User: What chemical problem does this site on the BclA C-terminal domain-containing protein pose for an antibody Fv?

Reply: The site combines strands and loops, with alanines and glycines scattered among charged and amide side chains. A binder has to fit against small residues and exposed backbone while satisfying the polar groups nearby. Every structure and binding verdict here comes from computation, not experiment.

User: These are the starting sequences, numbered sequentially along each chain rather than by an antibody scheme.

Target: MGMKTIGRFTYDNATVSAVAAGEAIPVPNITVSTGCISCDGKNITINKPGVYEILCNFTFTATATGPIETQMYRGGNPIPGAHAVDTATTIGNYTSQAFHAVVTVPCNAPQAIINVKANYDTSVRVANIIVIKVA

Starting Fv: VH: EVQLVESGGGLIQPGGSLRLSCAASGLSIRYNFISWVRQAPGKGLEWVSVIRHLAKDLYADSVKGRFTISRDNSKNTLYLQMNSLRAEDTAVYYCARFTLESASWGQGTLVTVSS VL: DIQMTQSPSSLSASVGDRVTITCQASQDITSSVNWYQQKPGKAPKLLIYDASRLATGVPSRFSGSGSGTDFTFTISSLQPEDIATYYCQQSYNSPRTFGQGTRLEIK

A model of the two together, with the target as the first chain:
């Protein structure tokens, strides 16, 4: 009977976390971590082959008007479709974004490093990233 | 369009004080992380200080205790108060704002610390 | 603070040459490195962000690579207008620190 492979990494604090544009959004609280999934506080490392579903949601403030984007990266490359864009009209108000990815970690390159970055400076109220091995 | 314009540079004697200004347009000083970066003549870029939204201001060790970063949100202007100036503080001082895909720099203002 | 060690400090090359500049971070910074060009009397200009991504309007002869601690910036075919000093900058943590710079000259 095998243990399920799942990781859940969060930031959830009324005291917001200041995050510079292009810095990975911090998820320092490890609420679930089994098997081959670890996190250094902002980068999630998957160390075993498989197919993984990655789910995330964020609540943060807009620091500029116009499109505010978060994007999931694998090893510094954007994962297609794993992003969200909100058009901000009021600086300082909360906005929320959620998106998903499926990532294949092949046997011949059995590691993936996952993080999420915003295009502008932001103040994070909630960050939540869940990684589930589905195959 | 983001514009940053530094002013307040000049010639000052060692031990003196000077306040630099960075007037911003096209972005809000209140919510953005804005840095002072300096460049001594013929030398490289050196980070000096950063003001951050809802987080502690940071300073390079070489200026800590002598320089103070601040802002006036109503004027959308960043300041660098430089006290106890030394010859090694001689540099062009830039204010800069970074996004993921871009960087905005002012033209720089020269500070010369000389007897 | 994260230290960025850049080499070489200066470089002479001919028009059409391939130019390579390296930068080493004092810790693993994943892909979080930017490259800037600075011409005399001007503010720095961003060329490459996130190790390998070309900034808007930057010619394709400029490129970057690397991850972890070791990063490389390349000009595939040097042009006369590429005379400048080049800097790496880490974007992994605040404060965003710079390498020492590489002054590039044409022979």
């Amino acid at each position: 009977m095998g243990m399920k492979t799942i990781g859940r990494f969060t930031y959830d604090n009324a005291t917001v976390s200041a995050v510079a544009a292009g810095e990975a959004i911090p998820v320092p609280n490890i609420t679930v971590s089994t098997g081959c999934i670890s996190c250094d506080g902002k980068n999630i490392t998957i160390n075993k082959p498989g197919v993984y579903e990655i789910l995330c949601n964020f609540t943060f403030t807009a620091t500029a008007t116009g499109p505010i984007e978060t994007q999931m990266y694998r090893g510094g490359n954007p994962i297609p479709g794993a992003h969200a864009v909100d058009t901000a009209t009021t600086i300082g108000n909360y906005t929320s974004q959620a998106f998903h990815a499926v990532v294949t970690v092949p046997c011949n390159a059995p590691q993936a490093i996952i993080n999420v970055k915003a295009n502008y400076d932001t103040s994070v109220r909630v960050a939540n990233i869940i990684v589930i091995k589905v195959a | 369009e983001v514009q940053l314009v530094e002013s307040g540079g000049g010639l000052i004697q060692p031990g003196g004080s000077l306040r630099l200004s960075c007037a911003a347009s096209g972005l809000s000083i209140r919510y953005n992380f804005i840095s002072w970066v300096r460049q001594a003549p013929g030398k490289g870029l050196e980070w000096v200080s950063v003001i951050r939204h809802l987080a502690k201001d940071l300073y390079a060790d070489s200026v800590k205790g002598r320089f103070t970063i601040s802002r006036d949100n109503s004027k959308n202007t960043l300041y660098l108060q430089m006290n106890s100036l030394r010859a090694e503080d001689t540099a062009v001082y830039y204010c800069a704002r970074f996004t993921l895909e871009s960087a905005s720099w002012g033209q720089g203002t020269l500070v010369t610390v000389s007897s | 603070d994260i230290q960025m060690t850049q080499s070489p400090s200066s470089l002479s090359a001919s028009v059409g040459d391939r130019v390579t500049i390296t930068c080493q971070a004092s810790q693993d910074i994943t892909s979080s490195v930017n490259w800037y060009q600075q011409k005399p009397g001007k503010a720095p200009k961003l060329l490459i962000y996130d190790a390998s991504r070309l900034a808007t309007g930057v010619p394709s002869r400029f490129s970057g690579s690397g991850s972890g601690t070791d990063f490389t910036f390349t000009i595939s075919s040097l042009q006369p207008e590429d005379i400048a000093t080049y800097y790496c900058q880490q974007s992994y943590n605040s404060p965003r620190t710079f390498g020492q710079g590489t002054r590039l000259e044409i022979k």

What happens with VH threonine 99 to isoleucine and VL serine 91 to histidine?

Reply: VH Thr99 rests against target Tyr120, while VL Ser91 grazes target Gly22 and Glu23. The variant is far less likely to bind, by the model, so the starting design remains the incumbent, the best so far. No reliable pose emerges. Both substitutions add bulk, which may crowd the interface, but neither is tested alone.

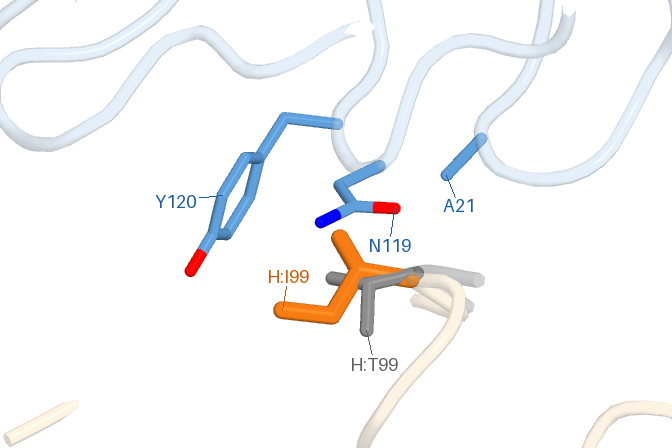
VH threonine 99 to isoleucine is shown with the old side chain in gray, the new one in orange, and target Ala21, Asn119 and Tyr120 in blue. These views use one predicted model apiece and draw its polar contacts as dashes; the discussion ignores those that don't recur across predictions.

User: What about VH arginine 97 to valine, threonine 99 to glutamine and leucine 100 to tryptophan?

Reply: In this CDR-H3 loop, Arg97 brushes target Ala64 and Tyr120, and Thr99 leans on Tyr120. Leu100 lies against target Gly22 and Asn119, with a backbone-to-backbone hydrogen bond to the latter. Predicted binding is greatly reduced. The model cannot place the variant with confidence, perhaps because so much change disturbs the loop that presents that backbone.

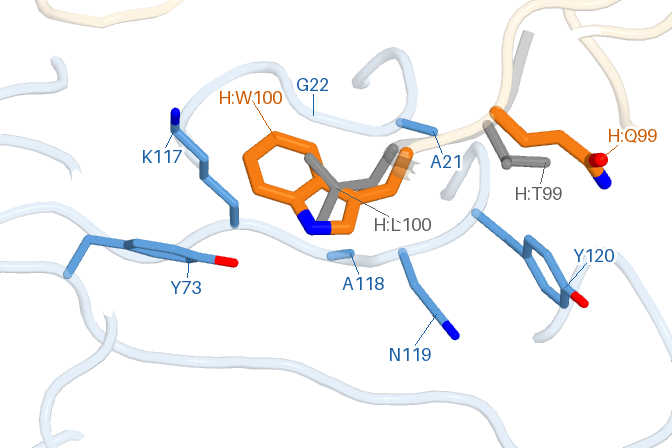
VH leucine 100 to tryptophan and threonine 99 to glutamine are overlaid on the earlier pose, near target Gly22, Asn119 and Tyr120.

User: And VH leucine 100 to glycine, with VL tyrosine 92 to phenylalanine and arginine 96 to lysine?

Reply: Besides the Leu100 contacts, this involves VL Tyr92, which hydrogen-bonds to target Asn43 and meets Lys42 through both packing and a backbone hydrogen bond. VL Arg96 bonds to the backbone of target Ala21. Predicted binding falls sharply, with no dependable pose. Glycine gives up packing, phenylalanine lacks the hydroxyl, and lysine offers fewer hydrogen-bond donors; any of these could matter.

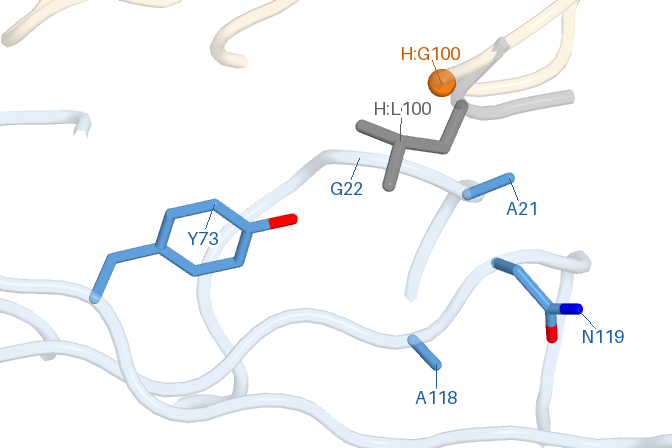
VH leucine 100 to glycine is overlaid on the earlier pose beside target Ala21, Gly22 and Asn119.

User: How does VL serine 32 to glutamate fare with VL asparagine 93 to histidine?

Reply: Ser32 lightly touches target Gly22 and Lys117, and Asn93 hydrogen-bonds to target Lys42. The model rates this pair much less likely to bind and finds no convincing pose. An acid near a lysine looks complementary, but glutamate may be too long here, or histidine may spoil the Lys42 bond.

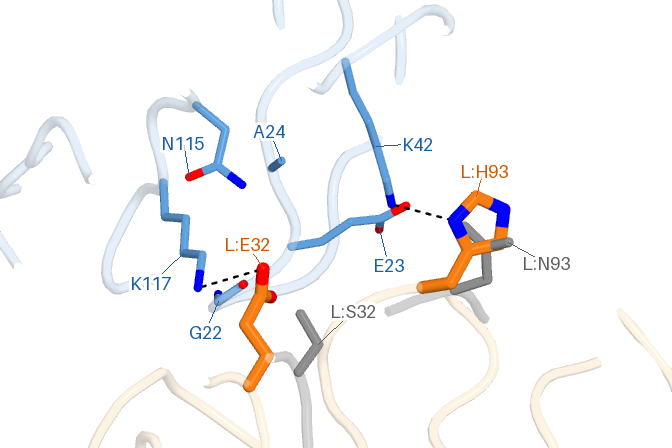
VL serine 32 to glutamate and asparagine 93 to histidine appear with target Gly22, Lys42 and Lys117.

User: What about VL serine 32 to aspartate, with VH arginine 30 to glutamate and glutamate 101 to serine?

Reply: Ser32 again starts at the edge of target Gly22 and Lys117, and neither VH residue has a lasting target contact. Predicted binding is greatly improved, and this variant becomes the incumbent with all three substitutions. Asp32 forms a salt bridge to Lys117, which already pairs with VL Asp50. The short acid plausibly fits where glutamate might not. The new VH residues still make no stable contact, though indirect contributions cannot be excluded.

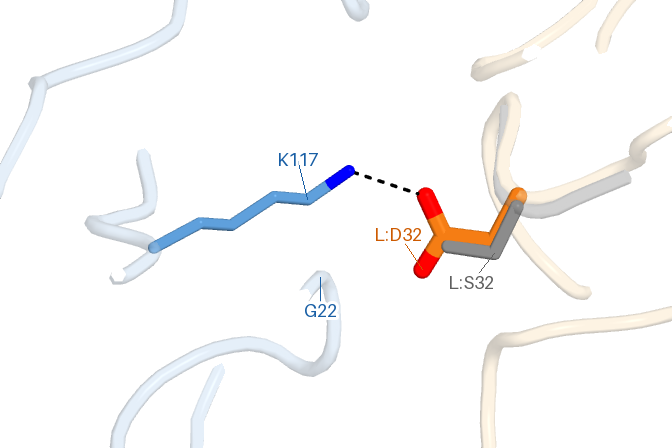
VL serine 32 to aspartate is shown beside target Gly22 and Lys117.

User: On that background, what do VH phenylalanine 33 to valine and threonine 99 to serine do?

Reply: Phe33 covers target Ala18, Val19, Ala20 and Asp121, and its backbone hydrogen-bonds to Asp121. Thr99 sits against target Tyr120. A steep drop in predicted binding follows, without a trustworthy pose. Both side chains shrink, so lost nonpolar packing is a reasonable guess.

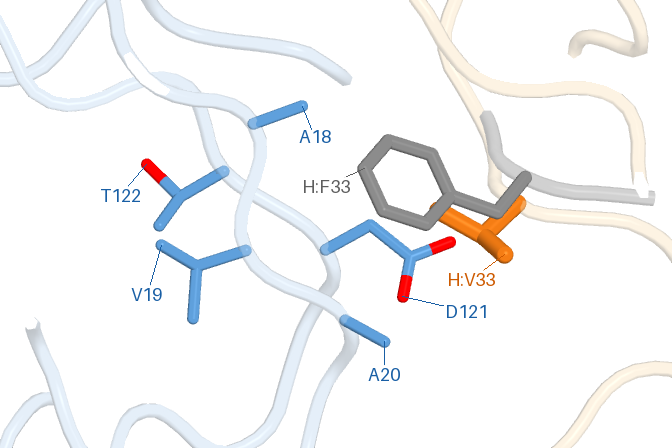
VH phenylalanine 33 to valine is drawn with target Ala18, Val19, Ala20 and Asp121.

User: And VH leucine 100 to methionine with VL arginine 96 to histidine?

Reply: Leu100 packs against target Asn119 and shares a backbone hydrogen bond with it, while Arg96 bonds to the target Ala21 backbone. The variant is less likely to bind, by the model. Met100 keeps the Asn119 contacts and also reaches target Gly22, Tyr73 and Lys117. His96 trades Ala21 for packing and a hydrogen bond with target Glu23, which VL Ser94 now bonds to as well. The lost Ala21 bond may outweigh these gains, but the contacts do not settle it.

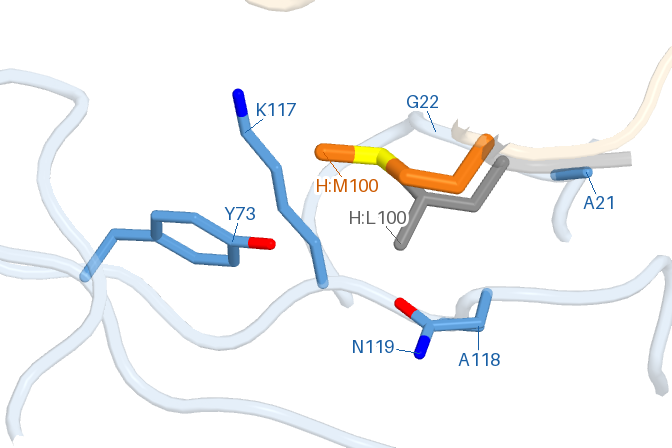
VH leucine 100 to methionine is shown among target Gly22, Tyr73, Lys117 and Asn119.

User: What of VH asparagine 32 to aspartate and phenylalanine 33 to tyrosine, plus VL aspartate 50 to alanine?

Reply: Asn32 hydrogen-bonds to the target Thr63 backbone, Phe33 covers the patch around target Val19, and Asp50 pairs with target Lys117. Predicted binding is heavily reduced, and the pose is unresolved. Alanine cannot keep the salt bridge, aspartate loses the amide donor, and tyrosine brings a hydroxyl to a largely nonpolar patch. Their separate costs are unknown.

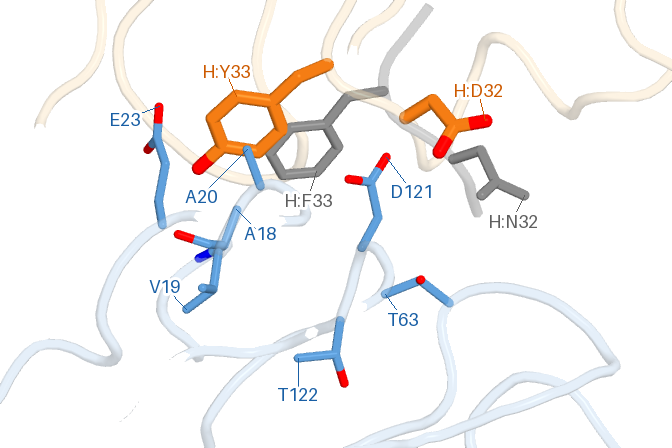
VH phenylalanine 33 to tyrosine and asparagine 32 to aspartate appear with target Ala18, Val19, Ala20, Thr63 and Asp121.

User: How about VH lysine 56 to proline and VL threonine 30 to isoleucine?

Reply: Lys56 has no persistent target contact, and Thr30 only skims target Asn43. By the model, this variant is far more likely to bind, and both substitutions carry forward in the new incumbent. Ile30 settles against target Gly75, and VL Ser94 gains a hydrogen bond to target Glu23. A branched aliphatic group may suit the exposed surface of a glycine. Pro56 makes no steady contact but might stiffen CDR-H2, so credit cannot go to either alone.

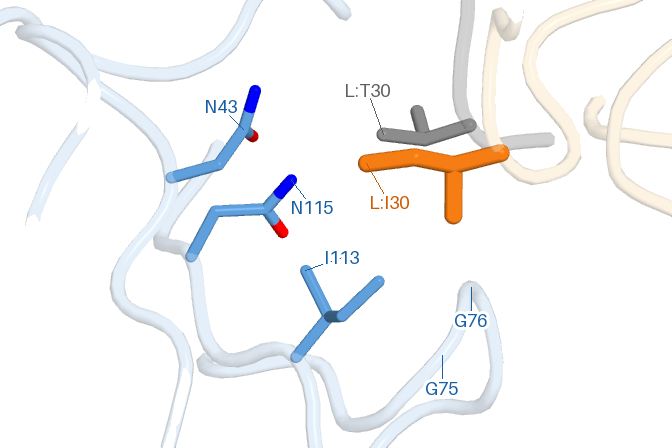
VL threonine 30 to isoleucine is shown near target Asn43, Gly75 and Ile113.

User: What follows from VH leucine 54 to valine and leucine 100 to proline?

Reply: Leu54 packs against target Val16, and Leu100 meets target Gly22 and Asn119, bonding to the Asn119 backbone. Predicted binding is much reduced. Val54 only grazes target Val16, Ala18 and Ser123. Pro100 packs against target Ala21, Gly22 and Asn119, but the backbone bond is gone, consistent with proline having no amide hydrogen. VH Asn32 also loses target Thr63, and VH Arg97 and Thr99 leave target Tyr120, suggesting a wider shift in VH.

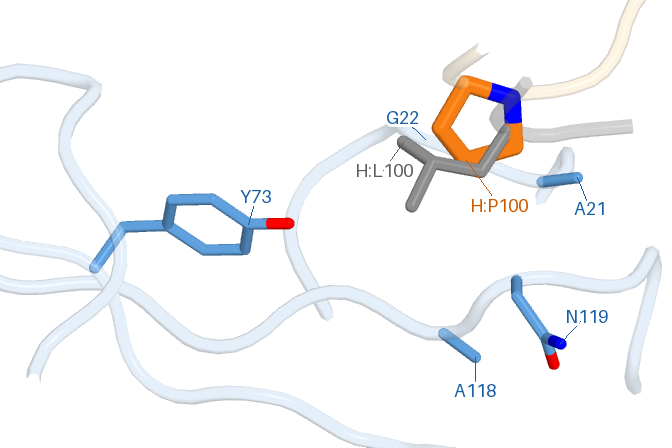
VH leucine 100 to proline is drawn beside target Ala21, Gly22 and Asn119.

User: And VH tyrosine 31 to isoleucine with VL isoleucine 30 to histidine?

Reply: Tyr31 spans target Thr63, Ile91 and Gly92, while Ile30 lies on target Gly75. The model finds this variant far less likely to bind. VH Ile31 reaches only target Thr63 and Ala64. VL His30 leaves Gly75 for target Asn43 and Ile113, hydrogen-bonding to Asn43. VL Tyr92 switches its bond from Asn43 to target Asp40, VL Ser94 loses target Glu23, and VL Arg53 gains packing with target Pro78. Lost aromatic coverage and rearranged polar contacts could both contribute.

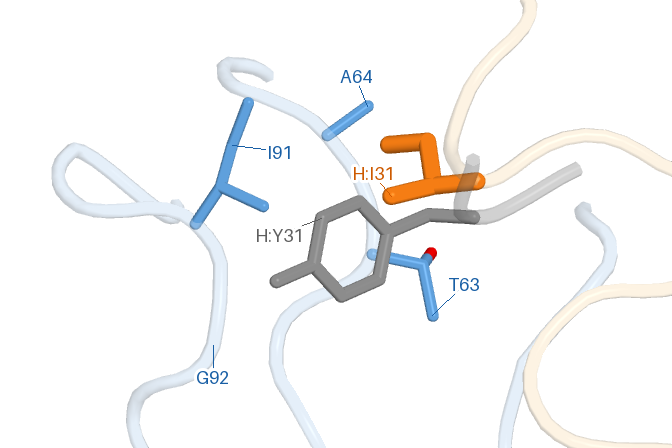
VH tyrosine 31 to isoleucine appears with target Thr63, Ala64, Ile91 and Gly92.

User: What about VH serine 28 to glycine, leucine 54 to methionine and leucine 100 to aspartate?

Reply: Ser28 brushes target Ile91, Leu54 meets target Val16, and Leu100 sits against target Gly22 and Asn119. The loss in predicted binding is large, and no pose is credible. Burying a charge in place of Leu100 could be costly, although the other substitutions cloud that inference.

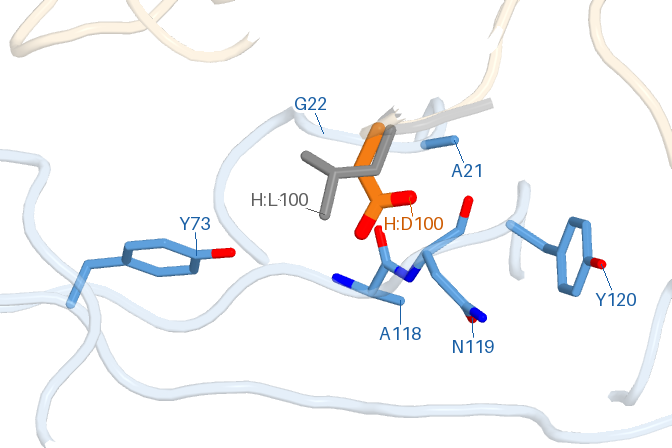
VH leucine 100 to aspartate is overlaid on the earlier pose near target Gly22, Tyr73 and Asn119.

User: Suppose VH phenylalanine 33 to valine comes with VL serine 91 to threonine and tyrosine 92 to glycine?

Reply: Phe33 covers target Ala18 through Ala20 and Asp121, Ser91 skims target Gly22 and Glu23, and Tyr92 engages target Lys42 and Asn43. Predicted binding is reduced. Val33 and Gly92 keep their backbone bonds, but Val33 loses Ala18 and Val19, and Gly92 loses the Lys42 packing and Asn43 bond. Thr91 remains peripheral. VL Asn93 releases Lys42 and VH Arg97 leaves target Tyr120, while VL Arg53 gains packing with target Pro78. The rings seem to supply something that backbone bonds alone cannot.

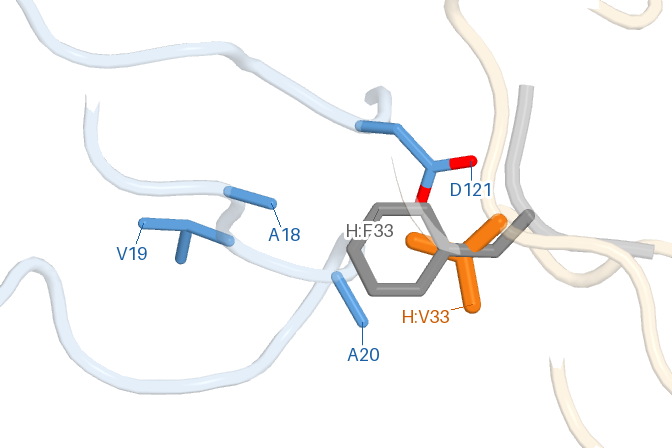
VH phenylalanine 33 to valine is shown against target Ala18, Val19, Ala20 and Asp121.

User: What do VL isoleucine 30 to tyrosine and serine 94 to arginine give?

Reply: Ile30 rests on target Gly75, and Ser94 hydrogen-bonds to target Glu23. Binding becomes much less likely, by the model. Tyr30 bonds to target Asp40 and packs against Asp40, Asn43 and Ile113. Arg94 forms a salt bridge and a backbone bond with Glu23, and VL Arg53 packs against target Pro78. Yet VH Tyr31, Asn32 and Arg97 lose target Gly92, Thr63 and Tyr120, respectively. The larger VL side chains may tilt the Fv at the expense of VH.

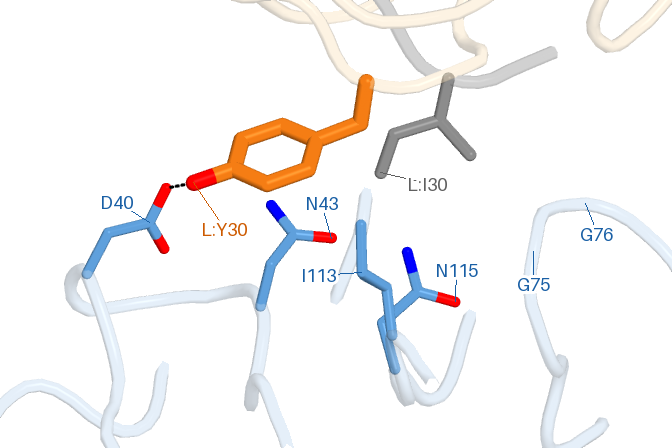
VL isoleucine 30 to tyrosine is drawn with target Asp40, Asn43, Gly75 and Ile113.

User: And VH leucine 54 to glutamate and serine 101 to tyrosine, with VL arginine 53 to asparagine?

Reply: Leu54 packs against target Val16, Ser101 has no steady contact, and Arg53 grazes target Pro78. Predicted binding declines, leaving the incumbent in place. Glu54 still meets Val16, Tyr101 packs against and hydrogen-bonds to target Asn119, and Asn53 loses touch with the target. A carboxylate beside valine may cost more than the new bond returns.

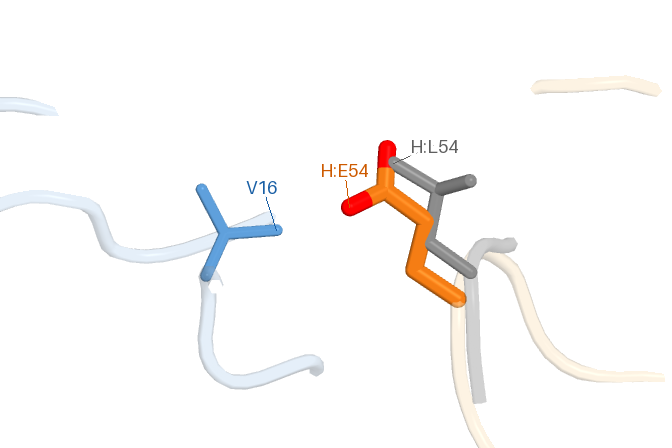
VH leucine 54 to glutamate is shown beside target Val16.

User: Which design comes out best overall?

Reply: The incumbent carrying VH Glu30, Pro56 and Ser101 with VL Ile30 and Asp32. Its predicted binding is greatly improved over the start, and its modelled interface is confident.

Final Fv: VH: EVQLVESGGGLIQPGGSLRLSCAASGLSIEYNFISWVRQAPGKGLEWVSVIRHLAPDLYADSVKGRFTISRDNSKNTLYLQMNSLRAEDTAVYYCARFTLSSASWGQGTLVTVSS VL: DIQMTQSPSSLSASVGDRVTITCQASQDIISDVNWYQQKPGKAPKLLIYDASRLATGVPSRFSGSGSGTDFTFTISSLQPEDIATYYCQQSYNSPRTFGQGTRLEIK

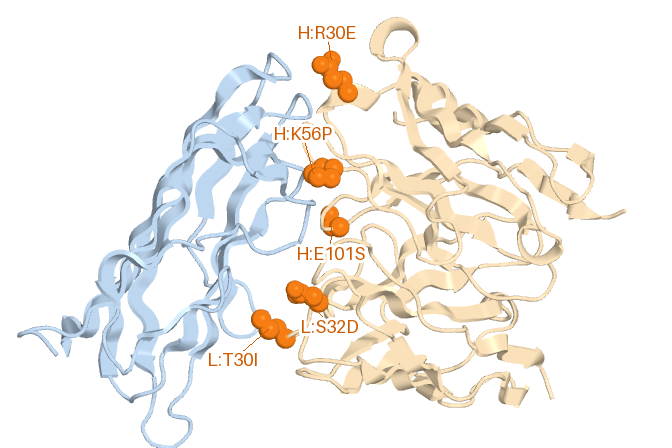
The whole final complex shows the target in pale blue, the binder in pale orange, and side chains that differ from the start as orange spheres.

User: So what does this target want from a binder?

Reply: With the caveat that substitutions always come in groups, the predictions favor short acids at VL 32 and 50 around target Lys117, and a branched aliphatic residue at VL 30 against target Gly75. VL Tyr92, Asn93, Ser94 and Arg96 supply hydrogen bonds to target Asn43, Lys42, Glu23 and the Ala21 backbone.

In VH, they favor aromatic rings at 31 and 33, over target Ile91 and the patch around Val19, with an amide at 32 for the target Thr63 backbone and leucine at 54 against target Val16. Arg97 and Thr99 meet target Tyr120, and Leu100 combines nonpolar packing with a backbone bond to target Asn119.

They argue against shrinking the contacting aromatics, replacing Leu100, putting charge on nonpolar contacts, or placing large rings at VL 30. Added contacts are not enough, since several variants gain them and still lose predicted binding.